# Reshaping a nanobody against a nucleotidyltransferase domain

The surface this nanobody covers is a patch of strands, helices and loops on a nucleotidyltransferase domain-containing protein from Eubacteriales.

Target sequence: MMFGINKKILDEIVYILSTDENIVNAYIFGSRARGDFKDYSDIDIALFVEDGNRSSTIAVDINEINCIYKFDIVMIKESTTKELLDNIRRDGVKIYQRS

Starting nanobody: QVQLVESGGGSVQAGGSLRLSCAASGNIDDIKTMGWFRQAPGKEREGVAALITGFDATYYADSVKGRFTVSLDNAKNTVYLQMNSLKPEDTALYYCAASDPILGSSWNKEEKYAYWGQGTQVTVSA

In silico complex, binder last:
């Protein structure tokens, strides 16, 4: 069970990401990626996108998955802080790459 | 202060391959986007490919998708452009460029890049 996430739920997240060509790739970061999570920890997902100004249903679709997990989805933009980027670079695990 | 030095240019027949290299040095820890541009004689300089450092997020001009691949070797601080299935239309002076911010949809906007190499010539004969 990677990241403490049920495999079916992880597969569903990846499938949702694959439905939007604007998503270049995605990383799980934070405690779920480090392995120091609690059962109630949010699942932090960073999205790299081709067009940061395009509206997207990805966050809504992921949050509508029938599961006990709470998701915190962050779209990486030009304004994203160095601190956040460094945290993802240090600890992040890639879960999706656009083909 | 960032210095970029391109290499790997040359002459090749159509259908051939070349790999360009861009060695980066200096204060590179804050560089978040690296890209390749090209300028053919009499044309405007255009974006070819770019990547977000450390994240494998890559971007390509439509004219090169499926033929060119941009990659980064962090250990060598070197960005590569693997160019396959080359066409005469790919003949140009190729530049490496770097930007402090993540650019995303602006990856092909040359005015967003603060640091530039001197360029390396690629010539593709029919």
């Amino acid at each position: 069970m990677m990241f403490g996430i049920n495999k079916k739920i992880l597969d569903e997240i990846v499938y949702i990401l694959s439905t939007d060509e604007n998503i270049v790739n995605a990383y799980i970061f934070g405690s779920r990626a480090r392995g120091d999570f609690k059962d109630y920890s949010d699942i932090d997902i960073a999205l790299f996108v081709e067009d940061g100004n395009r509206s997207s249903t990805i966050a809504v679709d992921i949050n509508e998955i029938n599961c006990i997990y709470k998701f915190d989805i962050v779209m990486i933009k030009e304004s994203t802080t160095k601190e956040l980027l460094d945290n993802i670079r240090r600890d992040g695990v890639k879960i999706y790459q656009r083909s | 202060q960032v210095q970029l030095v391109e290499s790997g240019g040359g002459s090749v027949q159509a259908g051939g391959s070349l790999r360009l290299s861009c060695a980066a040095s200096g204060n590179i820890d804050d560089i978040k986007t690296m890209g390749w541009f090209r300028q053919a004689p009499g044309k405007e300089r255009e974006g070819v490919a770019a990547l977000i450092t450390g994240f494998d997020a890559t971007y390509y001009a439509d004219s090169v998708k499926g033929r060119f691949t941009v990659s980064l070797d962090n250990a060598k601080n070197t960005v590569y452009l693997q160019m396959n299935s080359l066409k005469p239309e790919d003949t140009a002076l190729y530049y490496c460029a770097a930007s402090d911010p993540i650019l995303g949809s602006s990856w092909n906007k040359e005015e967003k890049y603060a640091y530039w190499g001197q360029g390396t010539q690629v010539t593709v004969s029919a």

Numbering runs sequentially along each chain, not by an antibody scheme. The target's Y27, F48, L85 and I88 offer hydrophobic surface, bordered by acidic E50 and E78 and basic K82, R89 and K94.

All structures and binding outcomes here are computer predictions, not laboratory measurements. Changes always refer to the binder, and each design is built on and compared with the template, the best design so far.

## 1. T53W + F55E + I102Y

What happens when CDR2 and CDR3 take two aromatics and an acid?

Result: Predicted affinity is far lower, and the binder finds no reliable placement. In the template, F55 rests against the target's Y27, F48, L85, I88 and R89, T53's backbone hydrogen-bonds to R89, and I102 touches L85. Burying a charge among those mostly nonpolar groups is probably costly, though the added bulk may also matter.

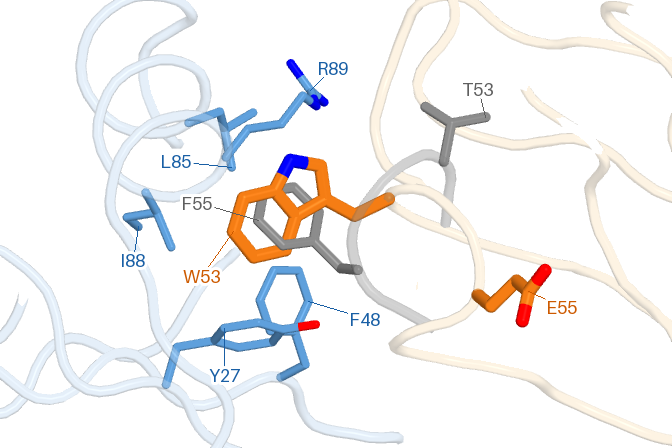
F55E and T53W laid onto the template's pose near target Y27, F48 and R89, with old side chains gray, new ones orange and target residues blue. Here and below, any dashes link polar atoms that lie close in one sampled model; the description keeps to bonds found in a majority of the models.

## 2. T53S + G54S + Y59L

How does CDR2 respond to two serines and a leucine?

Result: The design scores below the template, with an uncertain pose. Y59 normally lies against the target's V24 and E50, while G54 grazes Y27 and R89. Losing the broad ring or the glycine's flexibility could each hurt.

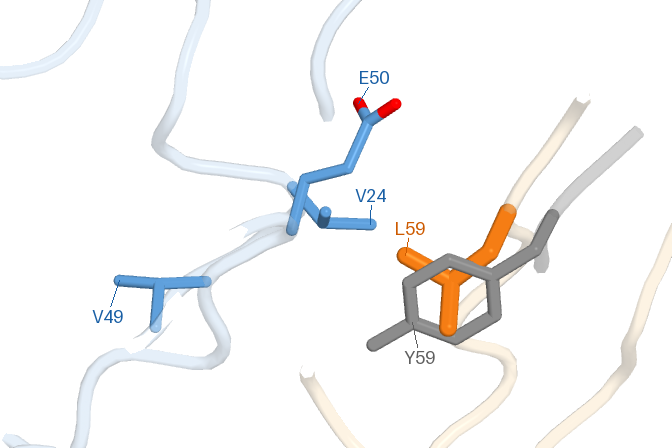
Y59L beside target V24, V49 and E50.

## 3. F55W + Y59M + L103Y

What do larger rings at 55 and 103 do alongside a methionine at 59?

Result: Predicted affinity is about the same. W55 keeps most of phenylalanine's partners but loses the target's L85 and the backbone bond to Y27, and M59 keeps E50 but loses V24. Y103 reaches the target's F48, I76, K77 and L85, where leucine only skimmed E78. Other contacts rearrange, and gains seem to offset losses. The template stays.

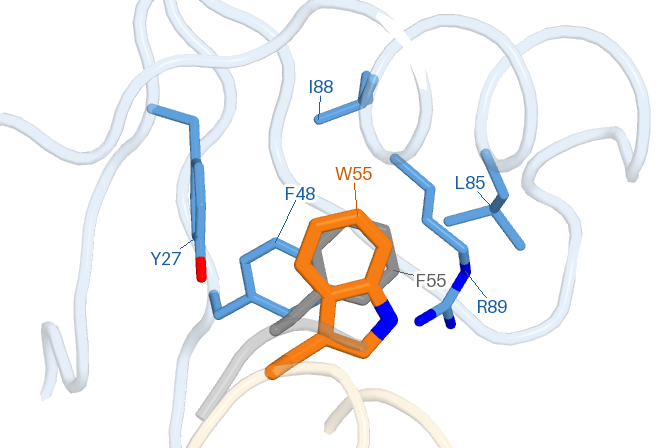
F55W among target Y27, F48, L85, I88 and R89.

## 4. F55Y + A57S

What if two CDR2 side chains each gain a hydroxyl?

Result: This design scores far below the template and has no dependable pose. Both F55 and A57 originally press on the target's F48. A hydroxyl buried there would give up water, perhaps without finding a replacement partner.

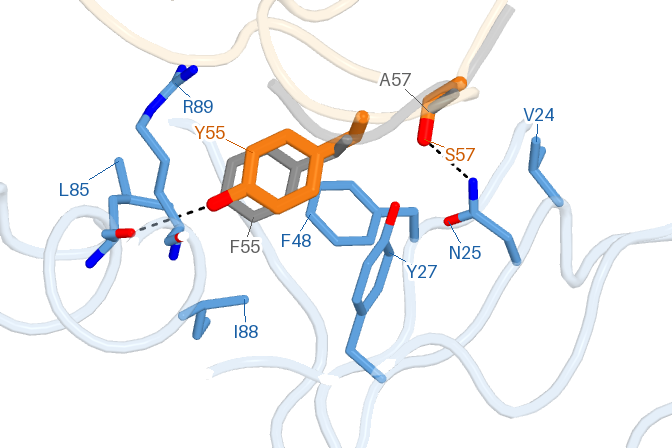
F55Y and A57S near target N25, Y27 and F48.

## 5. F55L + S105L

How does leucine serve at one position in CDR2 and one in CDR3?

Result: Predicted affinity is much lower, and no pose is trustworthy. Leucine is hydrophobic but lacks the flat face F55 presents to the target's Y27 and F48. At 105, it might crowd the spot where serine's backbone pairs with that of the target's E50.

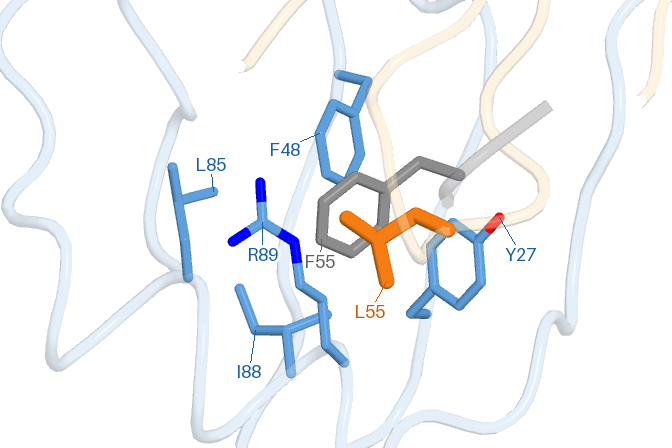
F55L facing target Y27, F48 and L85.

## 6. D30A + F55M

What follows from removing a CDR1 charge and putting a flexible chain at 55?

Result: The design falls far below the template, without a settled placement. D30 only brushes the target's K82, so replacing the extensively packed F55 is the likelier cause. Methionine may fill that space less well than a rigid ring.

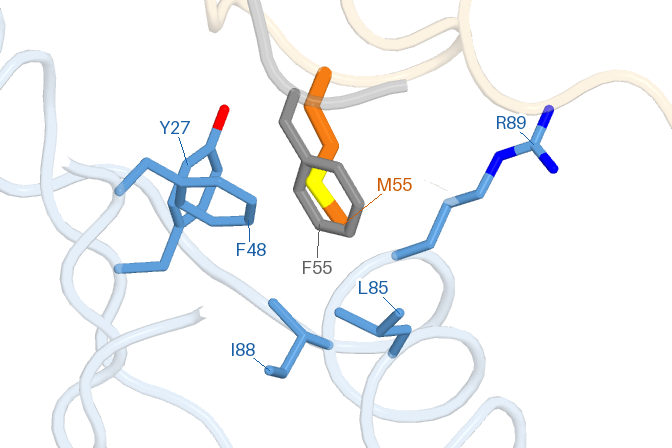
F55M near target Y27, F48 and I88.

## 7. T53I + G54R + F55Y + S105N

What comes of changing three consecutive CDR2 residues and one in CDR3?

Result: Predicted affinity is far lower, and the pose is unresolved. G54 sits near the target's R89, so arginine could bring both crowding and repulsion. The changes also involve F55's packing site and the residues whose backbones bond to the target's R89 and E50, so the cause remains open.

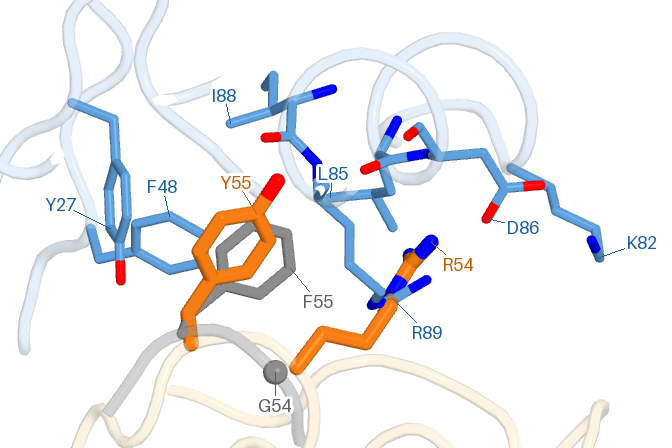
F55Y and G54R laid onto the template's pose near target Y27, F48 and R89.

## 8. I52L + D56N

What is the effect of swapping a CDR2 side chain for its isomer and neutralizing an acid?

Result: The design scores level with the template, which stays. L52 packs against the target's F48, which isoleucine hardly reached. N56 gives up aspartate's salt bridge to the target's K94 and the backbone bond to Q97. Either these contacts matter little or the added packing compensates.

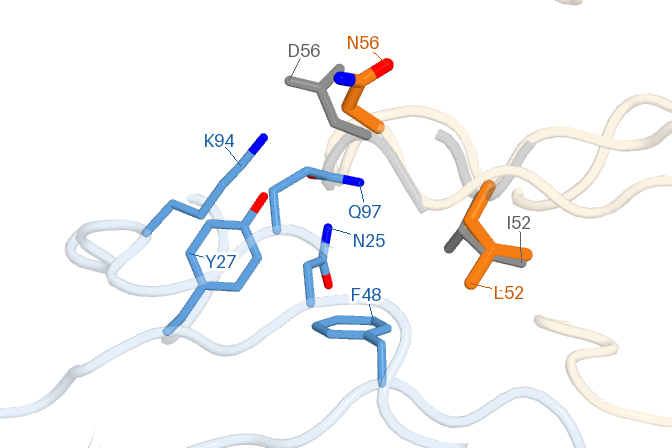
D56N and I52L with target F48, K94 and Q97.

## 9. F55I + A57T + S105K

How do two beta-branched residues and a lysine fare?

Result: Predicted affinity is much lower, with no credible pose. Branching close to the backbone may fit poorly where F55 and A57 meet the target's F48. Lysine could in principle attract the target's E50, but nothing shows that it does.

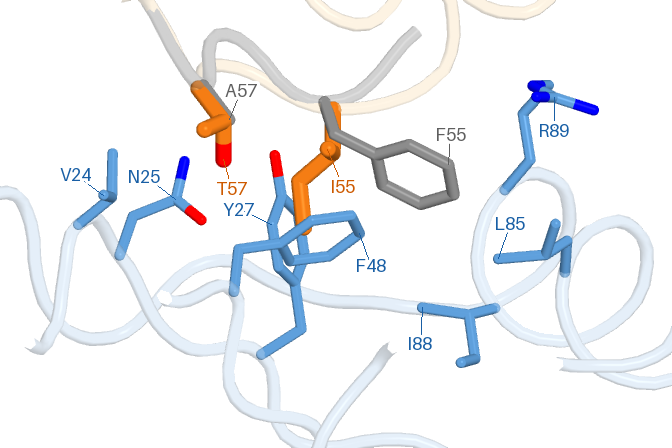
F55I and A57T laid onto the template's pose near target Y27 and F48.

## 10. F55W + D56E + Y59D + G104L

What does tryptophan at 55 do with a different set of companions?

Result: This combination scores far below the template and cannot be placed reliably. Design 3 tolerates W55, which points toward the other changes. D59 replaces a ring with a negative charge beside the target's E50, L104 adds bulk near V49, and the longer E56 may alter the salt bridge to K94.

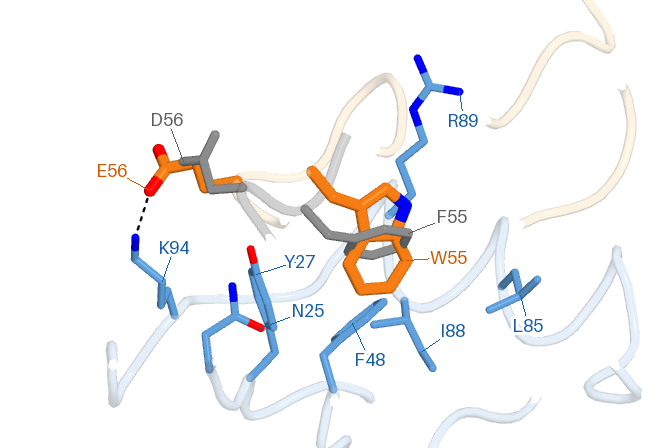
F55W and D56E near target Y27, F48 and K94.

## 11. K32E + T53V + I102P

What happens with a charge reversal in CDR1, a valine in CDR2 and a proline in CDR3?

Result: Predicted affinity is far higher, and this becomes the template. Where K32 scarcely met the target's L85, E32 packs against it and forms a salt bridge with R89, despite the nearby acid D86. P102 extends isoleucine's L85 contact to the target's I76 and E78, and V53 keeps the backbone bond to R89.

The binder's D30 and L103 also settle against the target's K82 and E78, while F55 loses its backbone bonds. Better charge matching and a stiffer CDR3 are plausible reasons for the gain, but no change is isolated.

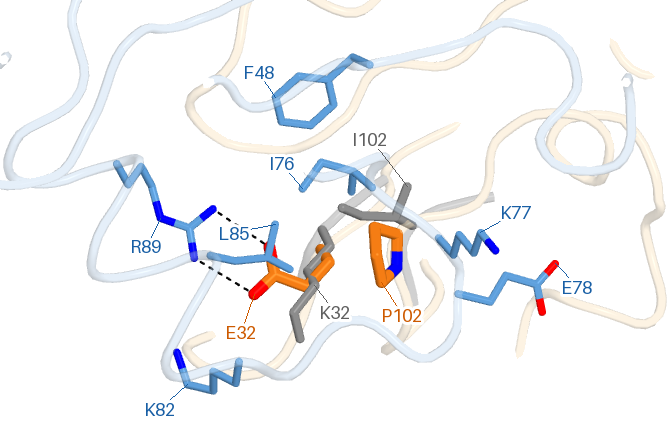
I102P and K32E with target I76, E78, L85 and R89.

## 12. P102Y + S106Y

What do two tyrosines bring to CDR3?

Result: The design scores below the template. Y102 adds the target's F48 and K77 but leaves L85, and Y106 trades serine's hydrogen bond to E78 for packing. The binder's S105 gains bonds to the target's E78, yet E32, P101 and L103 lose packing. The larger rings may unsettle neighboring contacts.

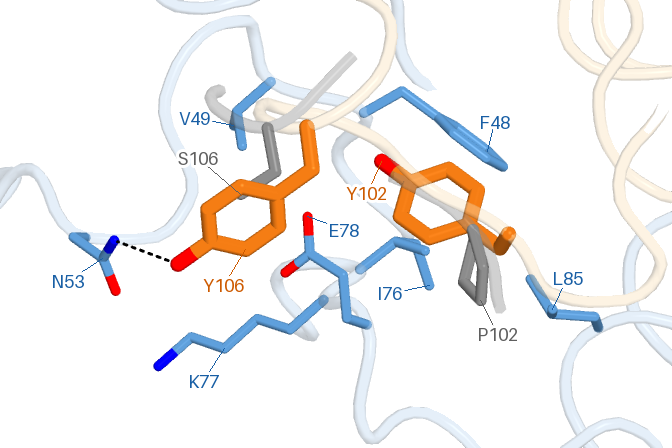
P102Y and S106Y near target F48, I76 and E78.

## 13. D30S + I52V + V53T + F55Y

How do four modest substitutions across CDR1 and CDR2 add up?

Result: Predicted affinity is far lower, and the placement is unreliable. D30 and I52, which now pack against the target's K82 and F48, both shrink, and 53 reverts to threonine. All three designs containing Y55 score poorly, suggesting an unwelcome hydroxyl, though it never appears alone.

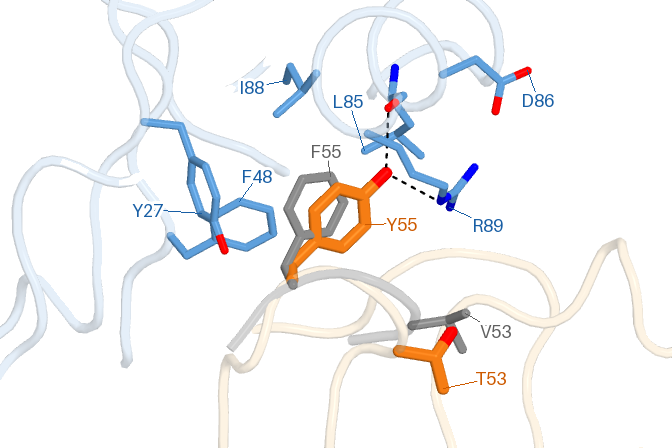
F55Y and V53T near target Y27, F48 and R89.

## 14. D29E + K112F

What if a CDR1 acid lengthens while a CDR3 lysine turns aromatic?

Result: It scores below the template. E29 preserves the backbone bond to the target's K82, but F112 makes only glancing contact with E78, where lysine formed a salt bridge. That lost charge pair is the likelier explanation.

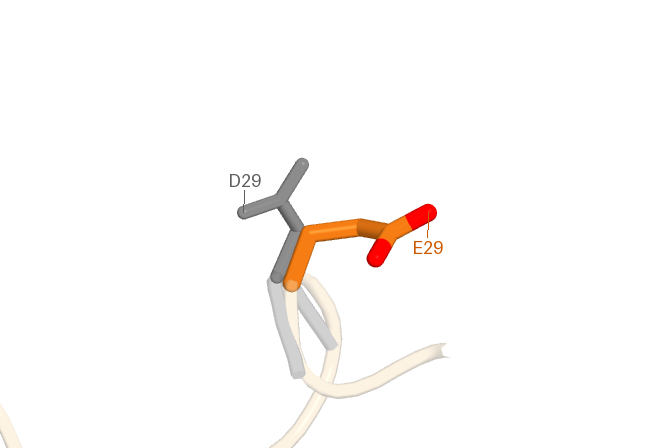
D29E, with no target residue close enough to be drawn.

## 15. P101R + S105G

How does CDR3 respond to gaining an arginine and shedding a side chain?

Result: Predicted affinity is higher, and both changes carry forward. P101 packed against the target's E78, whereas R101 hydrogen-bonds to its backbone. G105 loses serine's contact with the target's D51 but retains the backbone pairing with E50. The new bond or glycine's conformational freedom may help.

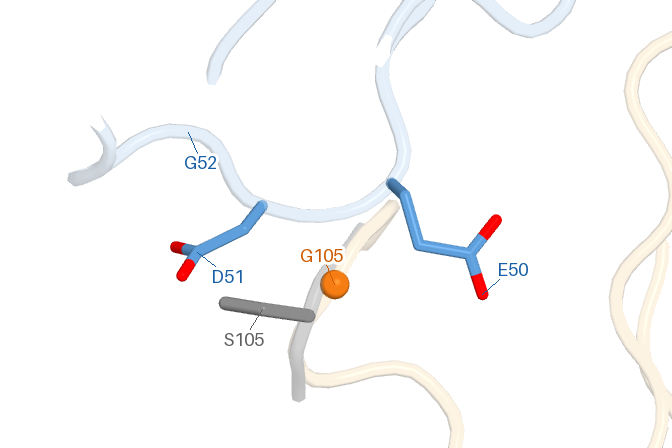
S105G beside target E50, D51 and G52.

## 16. R101K + S106T

What do two conservative CDR3 swaps change?

Result: Predicted affinity is essentially unchanged, and the template stays. K101 loses arginine's bond to the target's E78 backbone, while T106 keeps serine's bond to E78. The binder's D56 gains packing against the target's K94. Arginine's bond therefore seems dispensable in this setting.

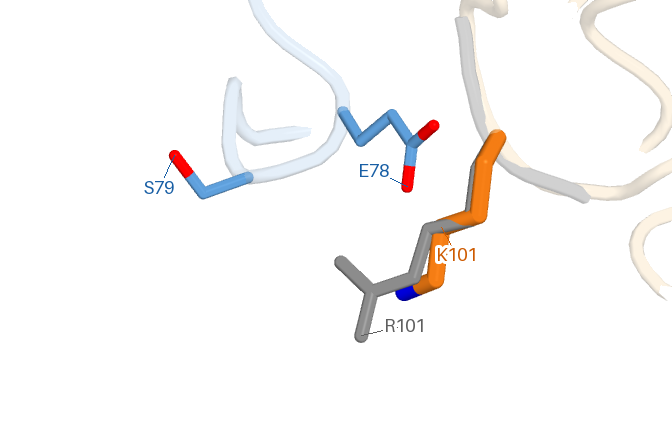
R101K next to target E78 and S79.

## 17. E32R + Y59F + G105H

What follows when 32 turns positive, 59 loses its hydroxyl and 105 gains a ring?

Result: The design scores far below the template. R32 bridges to the target's D86 but sits near positive K82 and R89, and the binder's V53 loses its bond to R89. F59 loses both the hydrogen bond to the target's V49 backbone and the V24 contact. H105 keeps the E50 pairing and touches D51, so repulsion at 32 and the losses at 59 are the stronger suspects.

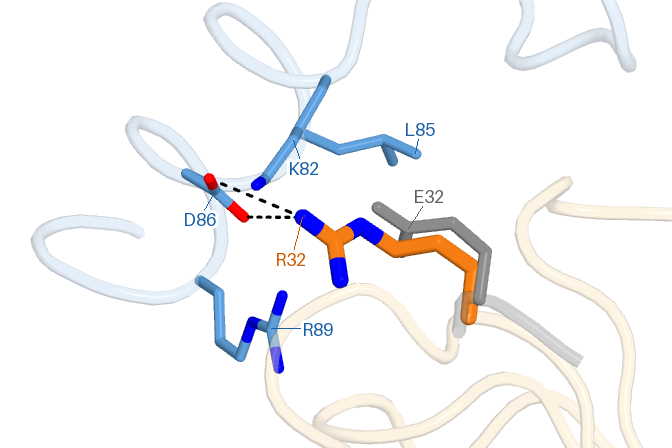
E32R among target K82, L85, D86 and R89.

## 18. E32Q + T58Y + G104P + N108S

What about an amide at 32, a tyrosine at 58, and proline and serine in CDR3?

Result: This design scores above the template and replaces it. Q32 still packs on the target's L85 and exchanges the R89 salt bridge for a hydrogen bond, removing the like-charge pairing with D86. P104 nestles against the target's V49, G52 and K77, where glycine made little contact.

Y58 only grazes the target, S108 has no steady contact, and Y59 loses the target's V24. Positions 32 and 104 probably account for the gain, in unknown proportions.

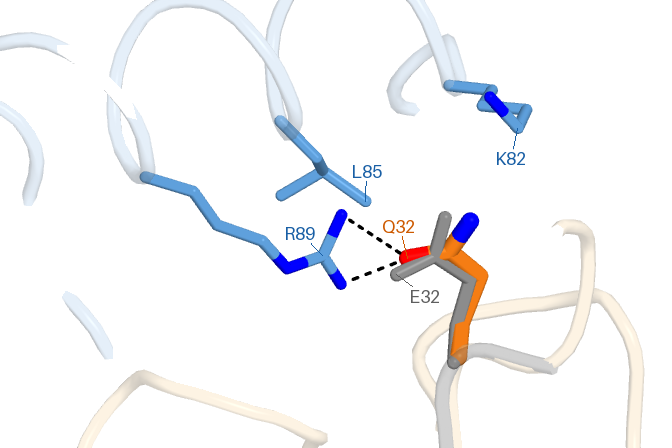
E32Q with target K82, L85 and R89.

## 19. D30N + F55H + R101S + P102Y

What happens when contact residues in all three loops are replaced together?

Result: Predicted affinity is much lower, with no convincing pose. N30 cannot keep aspartate's salt bridge to the target's K82, and H55 brings a polar ring to a largely hydrophobic site. S101 and Y102 replace two residues that pack against the target's E78. Any of these could contribute.

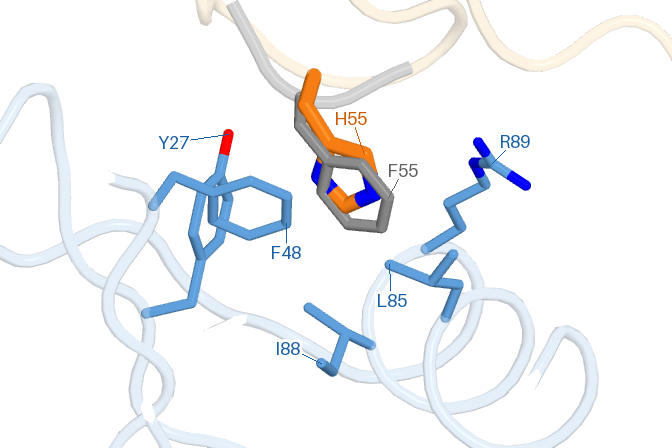
F55H among target Y27, F48, L85, I88 and R89.

## What this target wants

Design 18 is the overall best, with a confidently modelled interface and a predicted affinity far above the start. It carries K32Q + T53V + T58Y + P101R + I102P + G104P + S105G + N108S.

Final sequence: QVQLVESGGGSVQAGGSLRLSCAASGNIDDIQTMGWFRQAPGKEREGVAALIVGFDAYYYADSVKGRFTVSLDNAKNTVYLQMNSLKPEDTALYYCAASDRPLPGSWSKEEKYAYWGQGTQVTVSA

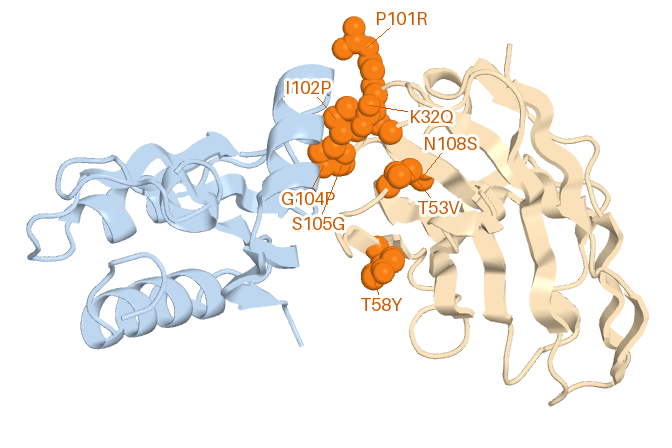
The final complex, with the target pale blue, the binder pale orange and side chains that differ from the start as orange spheres.

Since changes always come in groups, single-position preferences are inferences. In CDR2, the predictions favor phenylalanine at 55 against the target's Y27, F48, L85, I88 and R89, with tryptophan tolerated in one combination. Nonpolar residues at 52 and 57 flank the target's F48, and tyrosine at 59 bonds to the V49 backbone.

In CDR1, they favor an acid at 30 for the target's K82, and glutamine or glutamate at 32 for R89. In CDR3, they favor prolines at 102 and 104 for compact packing, a small residue at 105 whose backbone pairs with the target's E50, and basic residues at 101 and 112 near E78.

The predictions argue against polar or nonaromatic replacements at 55, positive charge at 32, tyrosine at 102 and giving up the salt bridge at 112.